The target was a nitroreductase family deazaflavin-dependent oxidoreductase from Microbacteriaceae.

Target sequence: MPPIERMLADVTGGRMQISSVFVPSLILTTRGAKSGLARDTVLMYTADGYGRAIVAGTNWAAPSHPAWTYNLLAHPEAEITVRGRRYVVRASVIDGDARDRVWRHLESQWPEYRAYERDSGRTARLFLLTLVRKLHG

Starting minibinder: LIFFAKFYKTPEGRKLYRLYLRNLRKLLAERKKEKKRIFPSPEFKEFVLDLLKHEIEVFEKALQ

Backbone model:
């Protein structure tokens, strides 16, 4: 069994550590698809270069989709926290031919990232998070 | 499975991440100089800069 990378979320720094590697992360706040209650998740993100954050529902190769992906499908308006600043964003699904382009972009920065999708046995859900407004606070 | 830490530690990986960091810094500088009218809102510019600054800061610490 290959070693599982240990992740440590640094809430004040907005980063995760995978073994000796720090990755950029955000706090995603979704509305529960069933409960309607707020749900917080720390996620790795990659900027698309055009003011959107890309998040991938790989769940580190777990066989089930992460709950936050169901939440975004049901309620695509969400909040993210980056650098201690809170933003309302809207999620759009990346599907079709765009999936391969997005995966190539992700893997240009994080080689082998798509292997988590392959090993999960499912098609990972990919989202673009686009700014709606900044929250003051 | 090959995970990020394996590639990150190789000479090829560190070279790639240094190139990526250089490109992020260039992009940040370009976005700072752009006039506000080309963004949909001032909040949009702030959001673009926060995403880039955060990525840069994480990679800077990782490459120390």
């Amino acid at each position: 069994m290959p070693p599982i990378e240990r992740m440590l979320a640094d809430v004040t720094g907005g980063r995760m550590q995978i073994s000796s590697v720090f990755v950029p992360s955000l706090i995603l706040t979704t509305r529960g698809a069933k409960s309607g209650l707020a749900r917080d998740t720390v996620l790795m993100y990659t900027a698309d270069g055009y003011g959107r954050a890309i998040v991938a529902g790989t769940n580190w190769a777990a066989p089930s989709h992460p709950a936050w992906t169901y939440n975004l499908l049901a309620h695509p308006e969400a909040e993210i926290t980056v650098r201690g600043r809170r933003y309302v964003v809207r999620a759009s699904v990346i599907d079709g031919d765009a999936r391969d382009r997005v995966w190539r972009h992700l893997e240009s920065q994080w080689p082998e990232y798509r292997a988590y999708e392959r090993d999960s046995g499912r098609t990972a859900r990919l989202f673009l998070l686009t700014l709606v407004r900044k929250l003051h606070g | 499975l090959i995970f990020f830490a394996k590639f990150y530690k190789t000479p090829e990986g560190r070279k790639l991440y240094r190139l990526y960091l250089r490109n992020l810094r260039k992009l940040l500088a370009e976005r700072k100089k752009e006039k506000k009218r080309i963004f949909p809102s001032p909040e949009f510019k702030e959001f673009v800069l926060d995403l880039l600054k955060h990525e840069i800061e994480v990679f800077e610490k990782a490459l120390q």

All structures were predicted, and every outcome came from comparing modelled interfaces rather than from measurement.

## Design 1

Mutating the binder's leucine 1 to valine and leucine 51 to valine made the modelled interface deteriorate sharply. No reliable pose remained, and the starting design stayed the incumbent. Leu1 had made no stable contact, whereas Leu51, in the third helix, had rested against the target's Tyr45, Ala53 and Val82. The shorter valine may have underfilled that site.

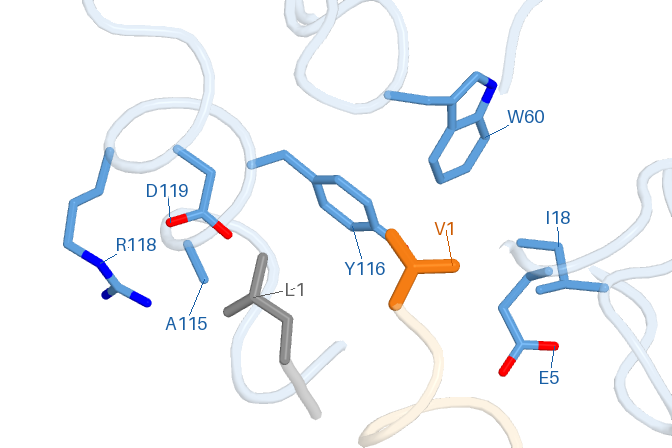
Leucine 1 to valine overlaid on the earlier pose near target Trp60 and Tyr116, with the old side chain gray, the new one orange and target residues blue. These views use one predicted model apiece and draw its polar contacts as dashes; the discussion ignores those that don't recur across predictions.

## Design 2

With isoleucine 2 changed to proline and valine 58 to serine, the design ranked far worse and could not be placed reliably. Ile2 had lacked a lasting partner, but Val58 had covered the target's Phe22, Val23 and Pro24, a hydrophobic stretch that a small polar serine probably suited poorly.

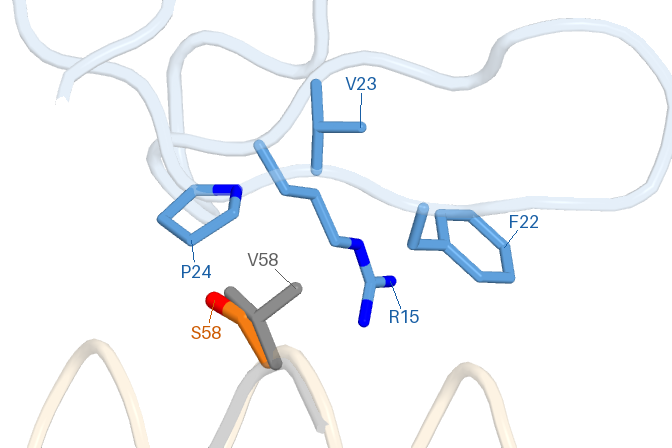
Valine 58 to serine, overlaid on the earlier pose beside target Phe22, Val23 and Pro24.

## Design 3

Tyrosine 8 to phenylalanine, together with phenylalanine 59 to asparagine, greatly reduced predicted binding and left the pose uncertain. Tyr8 had only grazed the target's Ser20 and Val21, while Phe59 had lain against its Trp110. Losing that aromatic pairing seemed the likelier cause, although Tyr8's hydroxyl disappeared too.

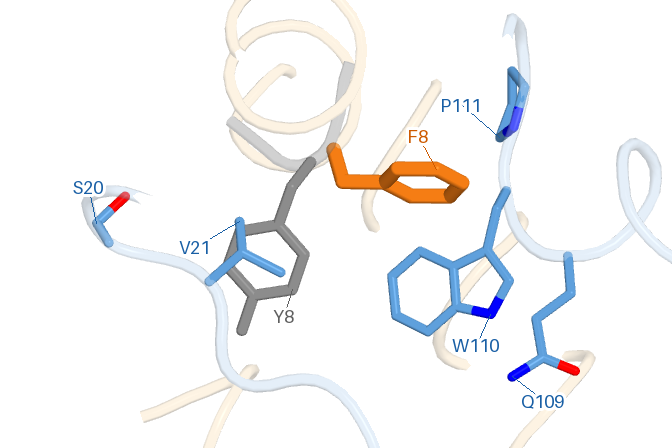
Tyrosine 8 to phenylalanine, overlaid on the earlier pose near target Ser20, Val21 and Trp110.

## Design 4

Phenylalanine 47 to tyrosine and leucine 51 to arginine gave a far worse rank, with no dependable pose. Phe47 had occupied a largely hydrophobic patch formed by the target's Gly51, Ile80, Tyr87, Val89 and Leu131. Burying either a hydroxyl there or a charge one helical turn away could have been costly.

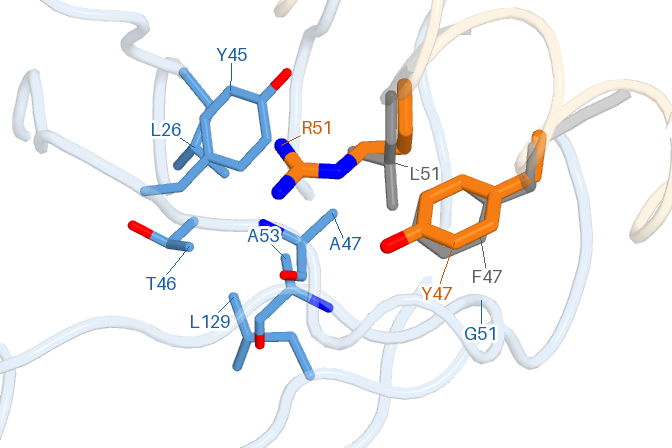
Phenylalanine 47 to tyrosine and leucine 51 to arginine, overlaid on the earlier pose near target Tyr45, Gly51 and Ala53.

## Design 5

The modelled interface deteriorated severely on mutating isoleucine 2 to leucine, tyrosine 17 to tryptophan and leucine 51 to phenylalanine. No convincing complex emerged. Tyr17, in the second helix, had leaned on the target's Trp110, and enlarging either it or Leu51 may have crowded the interface.

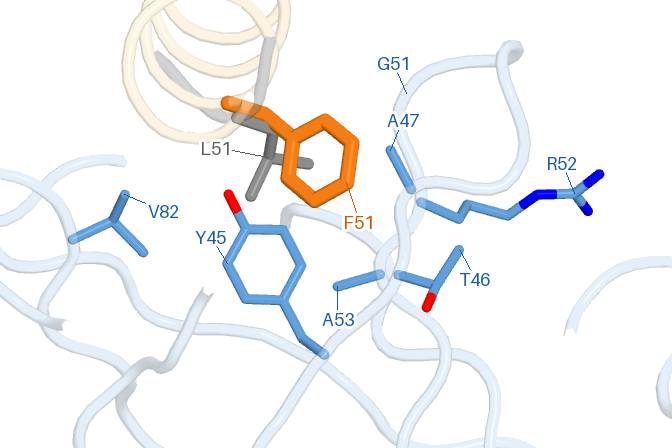
Leucine 51 to phenylalanine, overlaid on the earlier pose among target Tyr45, Ala53 and Val82.

## Design 6

Combining leucine 1 to glutamine, phenylalanine 7 to glutamate and glutamate 43 to glutamine reduced predicted binding. Gln1 merely brushed the target, and Gln43 hydrogen-bonded to the backbone of target Lys134, which Glu43 had packed against. Glu7 lost the contact that Phe7's ring had made with target Pro111, a plausible source of the decline.

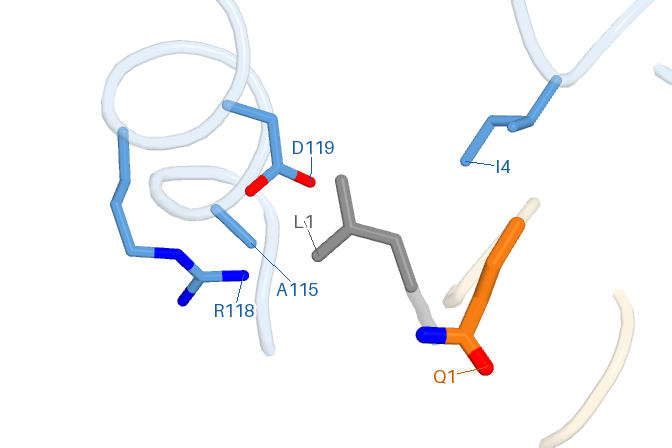
Leucine 1 to glutamine near target Ile4, Arg118 and Asp119.

## Design 7

Mutating tyrosine 20 to threonine and leucine 51 to tryptophan produced a far worse rank and no trustworthy pose. Threonine may have been too short to reach the target's Gln109 as Tyr20 had, and tryptophan too bulky for the space beside its Tyr45.

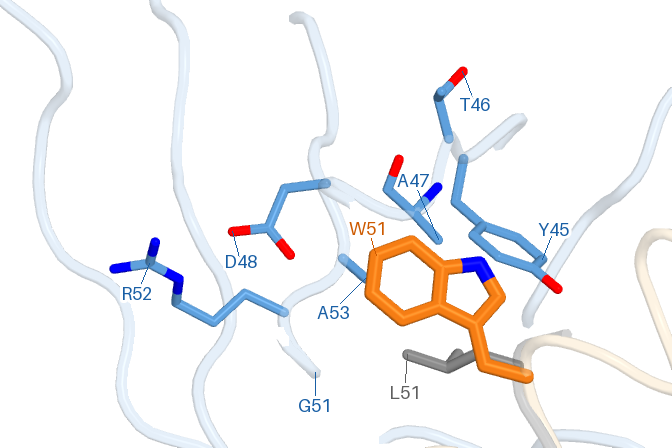
Leucine 51 to tryptophan, overlaid on the earlier pose near target Tyr45, Ala47 and Ala53.

## Design 8

Predicted binding fell steeply with leucine 1 to aspartate and glutamate 43 to glutamine, and the placement became unreliable. Design 6 had kept a pose with Gln43, which cast suspicion on Asp1. Since Leu1 had held no stable contact, however, the contacts did not explain the size of the effect.

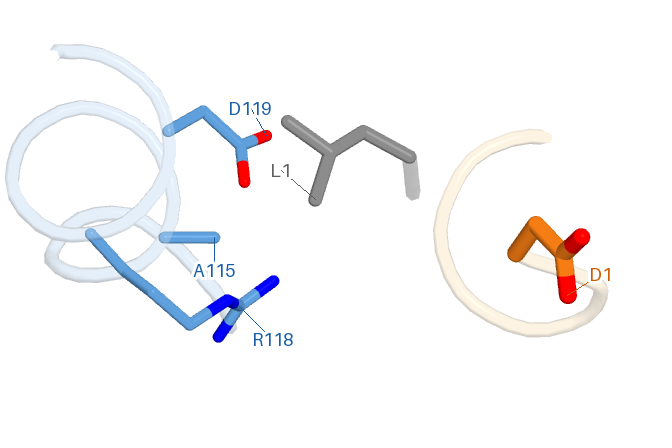
Leucine 1 to aspartate, overlaid on the earlier pose near target Ala115, Arg118 and Asp119.

## Design 9

The design carrying leucine 27 to phenylalanine and glutamate 55 to lysine ranked worse. Phe27 lost Leu27's faint contact with target Gly49. Lys55 kept the packing against the target's Pro24 and Tyr45 and added hydrogen bonds to its Thr46 and Gln109, while binder Leu51 reached target Ala47. These apparent gains left the decline unexplained.

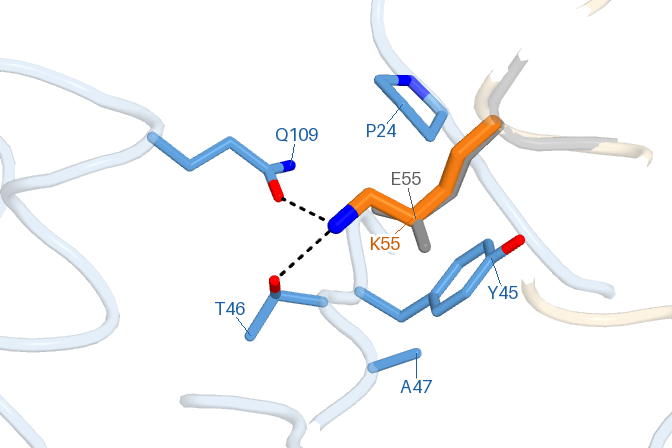
Glutamate 55 to lysine among target Pro24, Tyr45, Thr46 and Gln109.

## Design 10

Glutamate 57 to serine and alanine 62 to glycine caused a large deterioration of the modelled interface, leaving no credible pose. Serine could not reproduce Glu57's salt bridge with the target's Arg83. Ala62 had scarcely met target Phe22, but the flexibility of glycine might have frayed the end of the third helix.

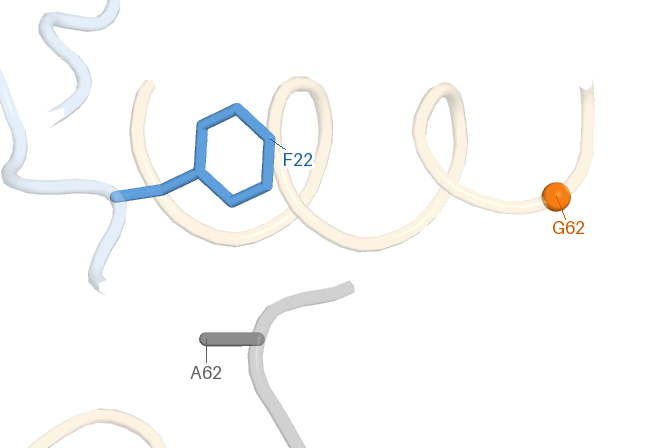
Alanine 62 to glycine, overlaid on the earlier pose beside target Phe22.

## Design 11

With alanine 5 mutated to leucine and histidine 54 to asparagine, the modelled interface improved, and this design became the incumbent. Ala5, in the first helix, had only skimmed target Val21, whereas the longer leucine packed against the target's Ile18 and Phe22. Asn54 retained histidine's hydrogen bond to the backbone of target Ser25 and its contacts with Val82 and Arg83, and exchanged packing against Tyr45 for a hydrogen bond. Binder Leu1 and Leu51 also gained contacts with target Val23 and Ala47, respectively. Either mutation could have supplied the benefit.

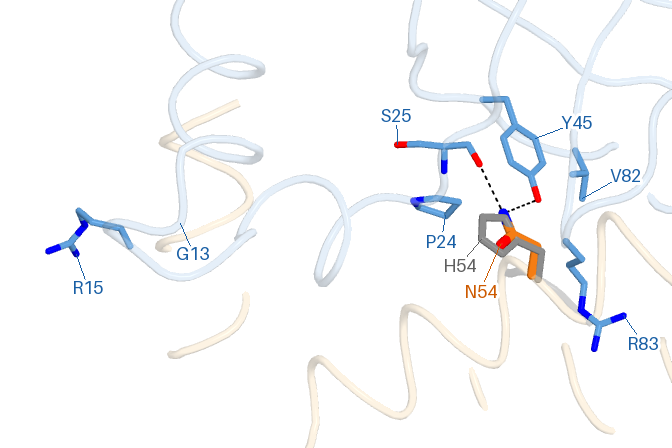
Histidine 54 to asparagine among target Ser25, Tyr45, Val82 and Arg83.

## Design 12

Phenylalanine 4 to leucine, glutamate 43 to valine and leucine 51 to glutamate together ranked far below the new incumbent, without a reliable pose. Phe4 had nestled among the target's Val23, Met44, Trp60, Trp110, Tyr113 and Tyr116, an aromatic-rich pocket that leucine might have filled less well. Position 51 also acquired a charge in a hydrophobic setting, so the cause was ambiguous.

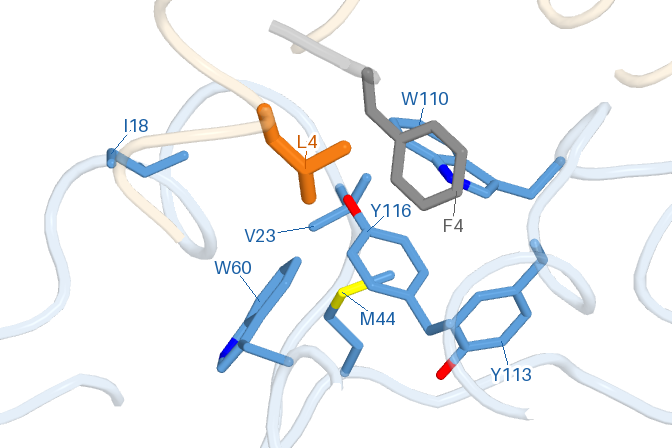
Phenylalanine 4 to leucine among target Met44, Trp60, Trp110, Tyr113 and Tyr116.

## Design 13

Changing leucine 27 to arginine and phenylalanine 47 to histidine strongly reduced predicted binding, and the pose was again unresolved. Leu27 had been peripheral, while Phe47 had contacted the target's Ile80, Tyr87 and Leu131. Histidine, like tyrosine earlier, brought polarity to a patch that appeared to prefer a nonpolar ring.

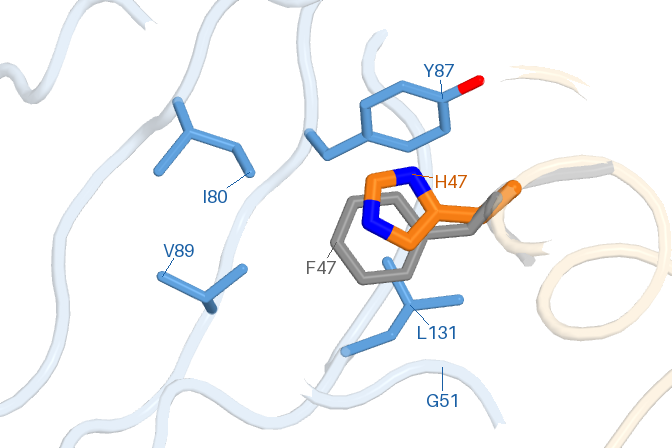
Phenylalanine 47 to histidine, overlaid on the earlier pose among target Ile80, Tyr87, Val89 and Leu131.

## Design 14

Phenylalanine 3 to alanine, valine 48 to tryptophan and lysine 61 to arginine improved predicted binding, and all were carried into the next incumbent. Ala3 gave up packing against target Glu112 and only grazed target Tyr116. Trp48 met the target's Tyr50 and Gly51, as valine had, presumably over a broader surface. Unlike Lys61, which had no stable partner, Arg61 packed against target Val21 and hydrogen-bonded to its backbone. The combination prevailed despite losses elsewhere, including binder Arg31's hydrogen bond to target Gly49.

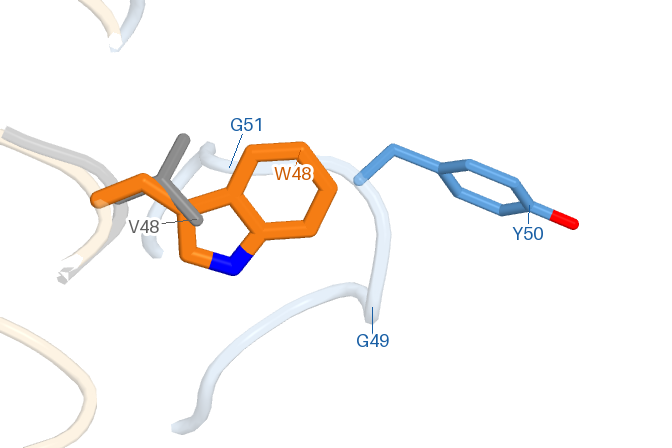
Valine 48 to tryptophan beside target Gly49, Tyr50 and Gly51.

## Design 15

The modelled interface deteriorated after phenylalanine 4 to glutamate and glutamate 43 to aspartate. Glu4 left the aromatic pocket and only brushed target Ser20, while Asp43 still packed against target Lys134 but lacked the hydrogen bond to its backbone. The pose shifted, giving binder Tyr8, Tyr17 and Tyr20 new contacts and separating Leu1 from the target's Ser19, Trp60 and Tyr116. Replacing a buried ring with a carboxylate probably drove the rearrangement.

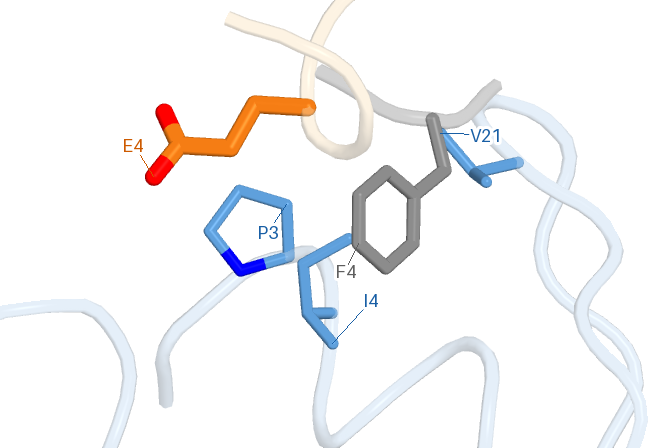
Phenylalanine 4 to glutamate near target Pro3, Ile4 and Val21, with the old binder overlaid on the new pose.

## Design 16

Lysine 35 to proline, paired with glutamate 43 to aspartate, ranked better and replaced the incumbent. Asp43 kept glutamate's packing and backbone hydrogen bond with target Lys134 and also contacted target Arg133. Position 35 had no stable target contact before or after, although proline may have stiffened its loop. The credit could not be divided, but the tolerance of Asp43 here further implicated Glu4 in design 15.

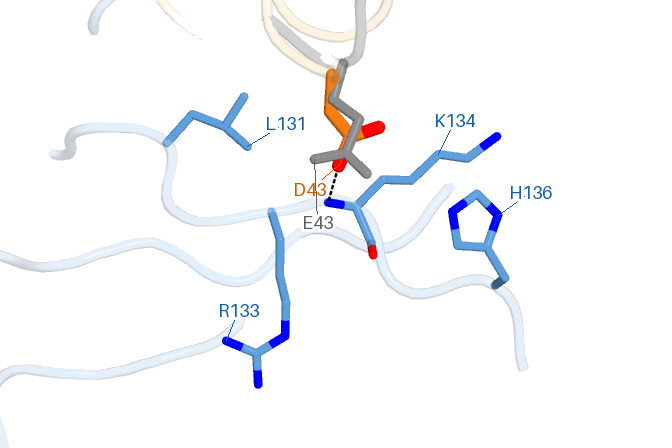
Glutamate 43 to aspartate near target Leu131, Arg133 and Lys134.

## Design 17

Mutating leucine 1 to glutamine and arginine 61 to lysine reduced predicted binding. Leu1 had packed against the target's Ser19 and Trp60 and made a backbone hydrogen bond to its Tyr116, which Gln1 only skimmed. Lys61 traded arginine's hydrogen bond and packing at target Val21 for contact with Phe22, and lay near the like-charged target Arg15. Binder Tyr8 also lost its hydrogen bond to the backbone of target Phe22. Both mutations plausibly contributed.

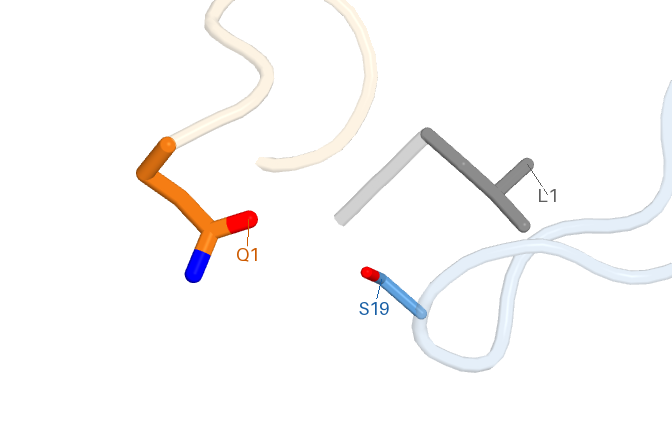
Leucine 1 to glutamine near target Ser19, with the old binder overlaid on the new pose.

## Design 18

With isoleucine 2 to proline and tyrosine 20 to methionine, the design ranked worse. Proline, which has no backbone amide hydrogen, lost Ile2's hydrogen bond and packing with target Glu5 and met target Tyr116 instead. Met20 still lay against target Gln109 but lacked tyrosine's hydrogen bond to it, and binder Leu5 and Tyr8 lost their hold on target Phe22. That a pose survived with Pro2 hinted that Ser58 had mattered more in design 2, although the backgrounds differed.

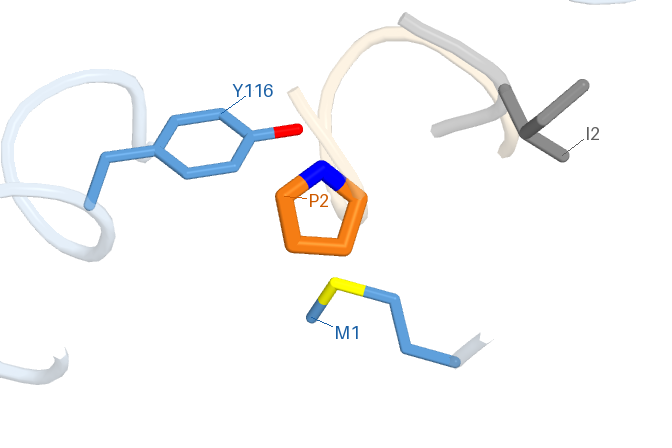
Isoleucine 2 to proline near target Met1 and Tyr116, with the old binder overlaid on the new pose.

## Design 19

Phenylalanine 44 to tyrosine and tryptophan 48 to tyrosine left predicted binding essentially unchanged, and the incumbent was retained. Tyr44 preserved the packing against the target's Gly51 and Leu131, and Tyr48 that against its Tyr50 and Gly51. They added hydrogen bonds to the backbones of target Tyr50 and Gly49, respectively, perhaps only replacing bonds to water.

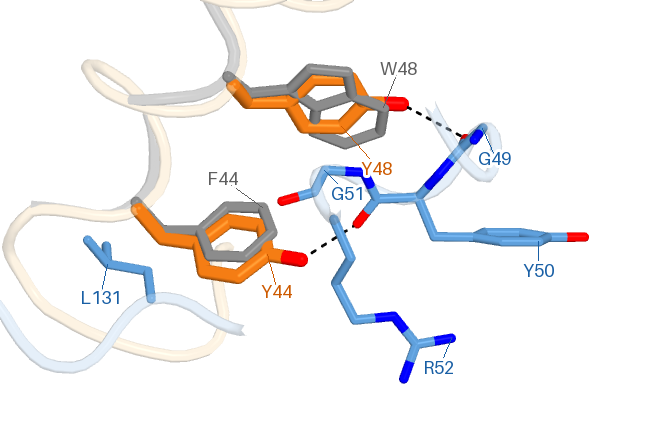
Phenylalanine 44 to tyrosine and tryptophan 48 to tyrosine around target Gly49, Tyr50, Gly51 and Leu131.

## The resulting binder

Design 16 was the best overall, ranking far above the start with a confidently predicted interface. Its mutations had introduced Ala3, Leu5, Pro35, Asp43, Trp48, Asn54 and Arg61.

Final sequence: LIAFLKFYKTPEGRKLYRLYLRNLRKLLAERKKEPKRIFPSPDFKEFWLDLLKNEIEVFERALQ

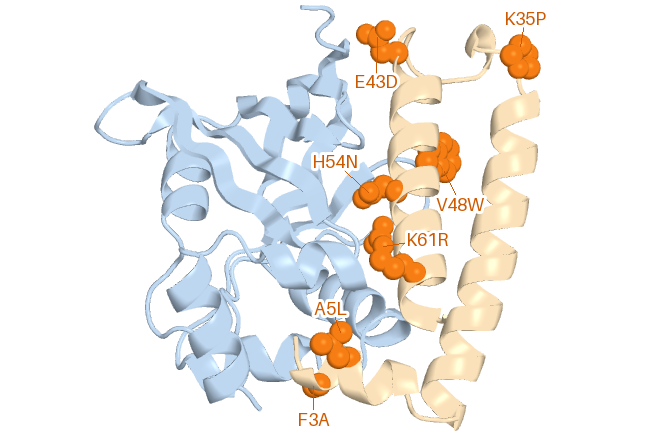
The final complex, with the target pale blue, the binder pale orange and side chains that differ from the start as orange spheres.

## What the target favored

Because mutations were always combined, preferences at single positions remained inferences. The predictions favored hydrophobic anchors of well-matched size: binder Phe4 in the pocket lined by target Trp60, Trp110, Tyr113 and Tyr116, binder Phe47 against target Ile80, Tyr87, Val89 and Leu131, and binder Leu51 against target Tyr45. Binder Leu1, Leu5, Phe7, Val58 and Phe59 extended this nonpolar surface, and positions 44 and 48 accommodated alternative aromatic rings.

Around the anchors, the predictions favored acidic binder residues at 43, 46, 50 and 57, facing the target's Arg83, Arg85, Arg133 and Lys134. They also favored hydrogen bonding from binder Asn54 to target Ser25 and Tyr45, from binder Tyr20 to target Gln109, and from binder Arg61 to the backbone of target Val21.

The changes to avoid, according to the models, were replacing Leu51 with a smaller, bulkier or charged residue, losing the ring at position 4, adding polarity at 1, 7, 47, 58 or 59, and removing the acid at 57. Extra hydrogen bonds did not by themselves ensure better predicted binding.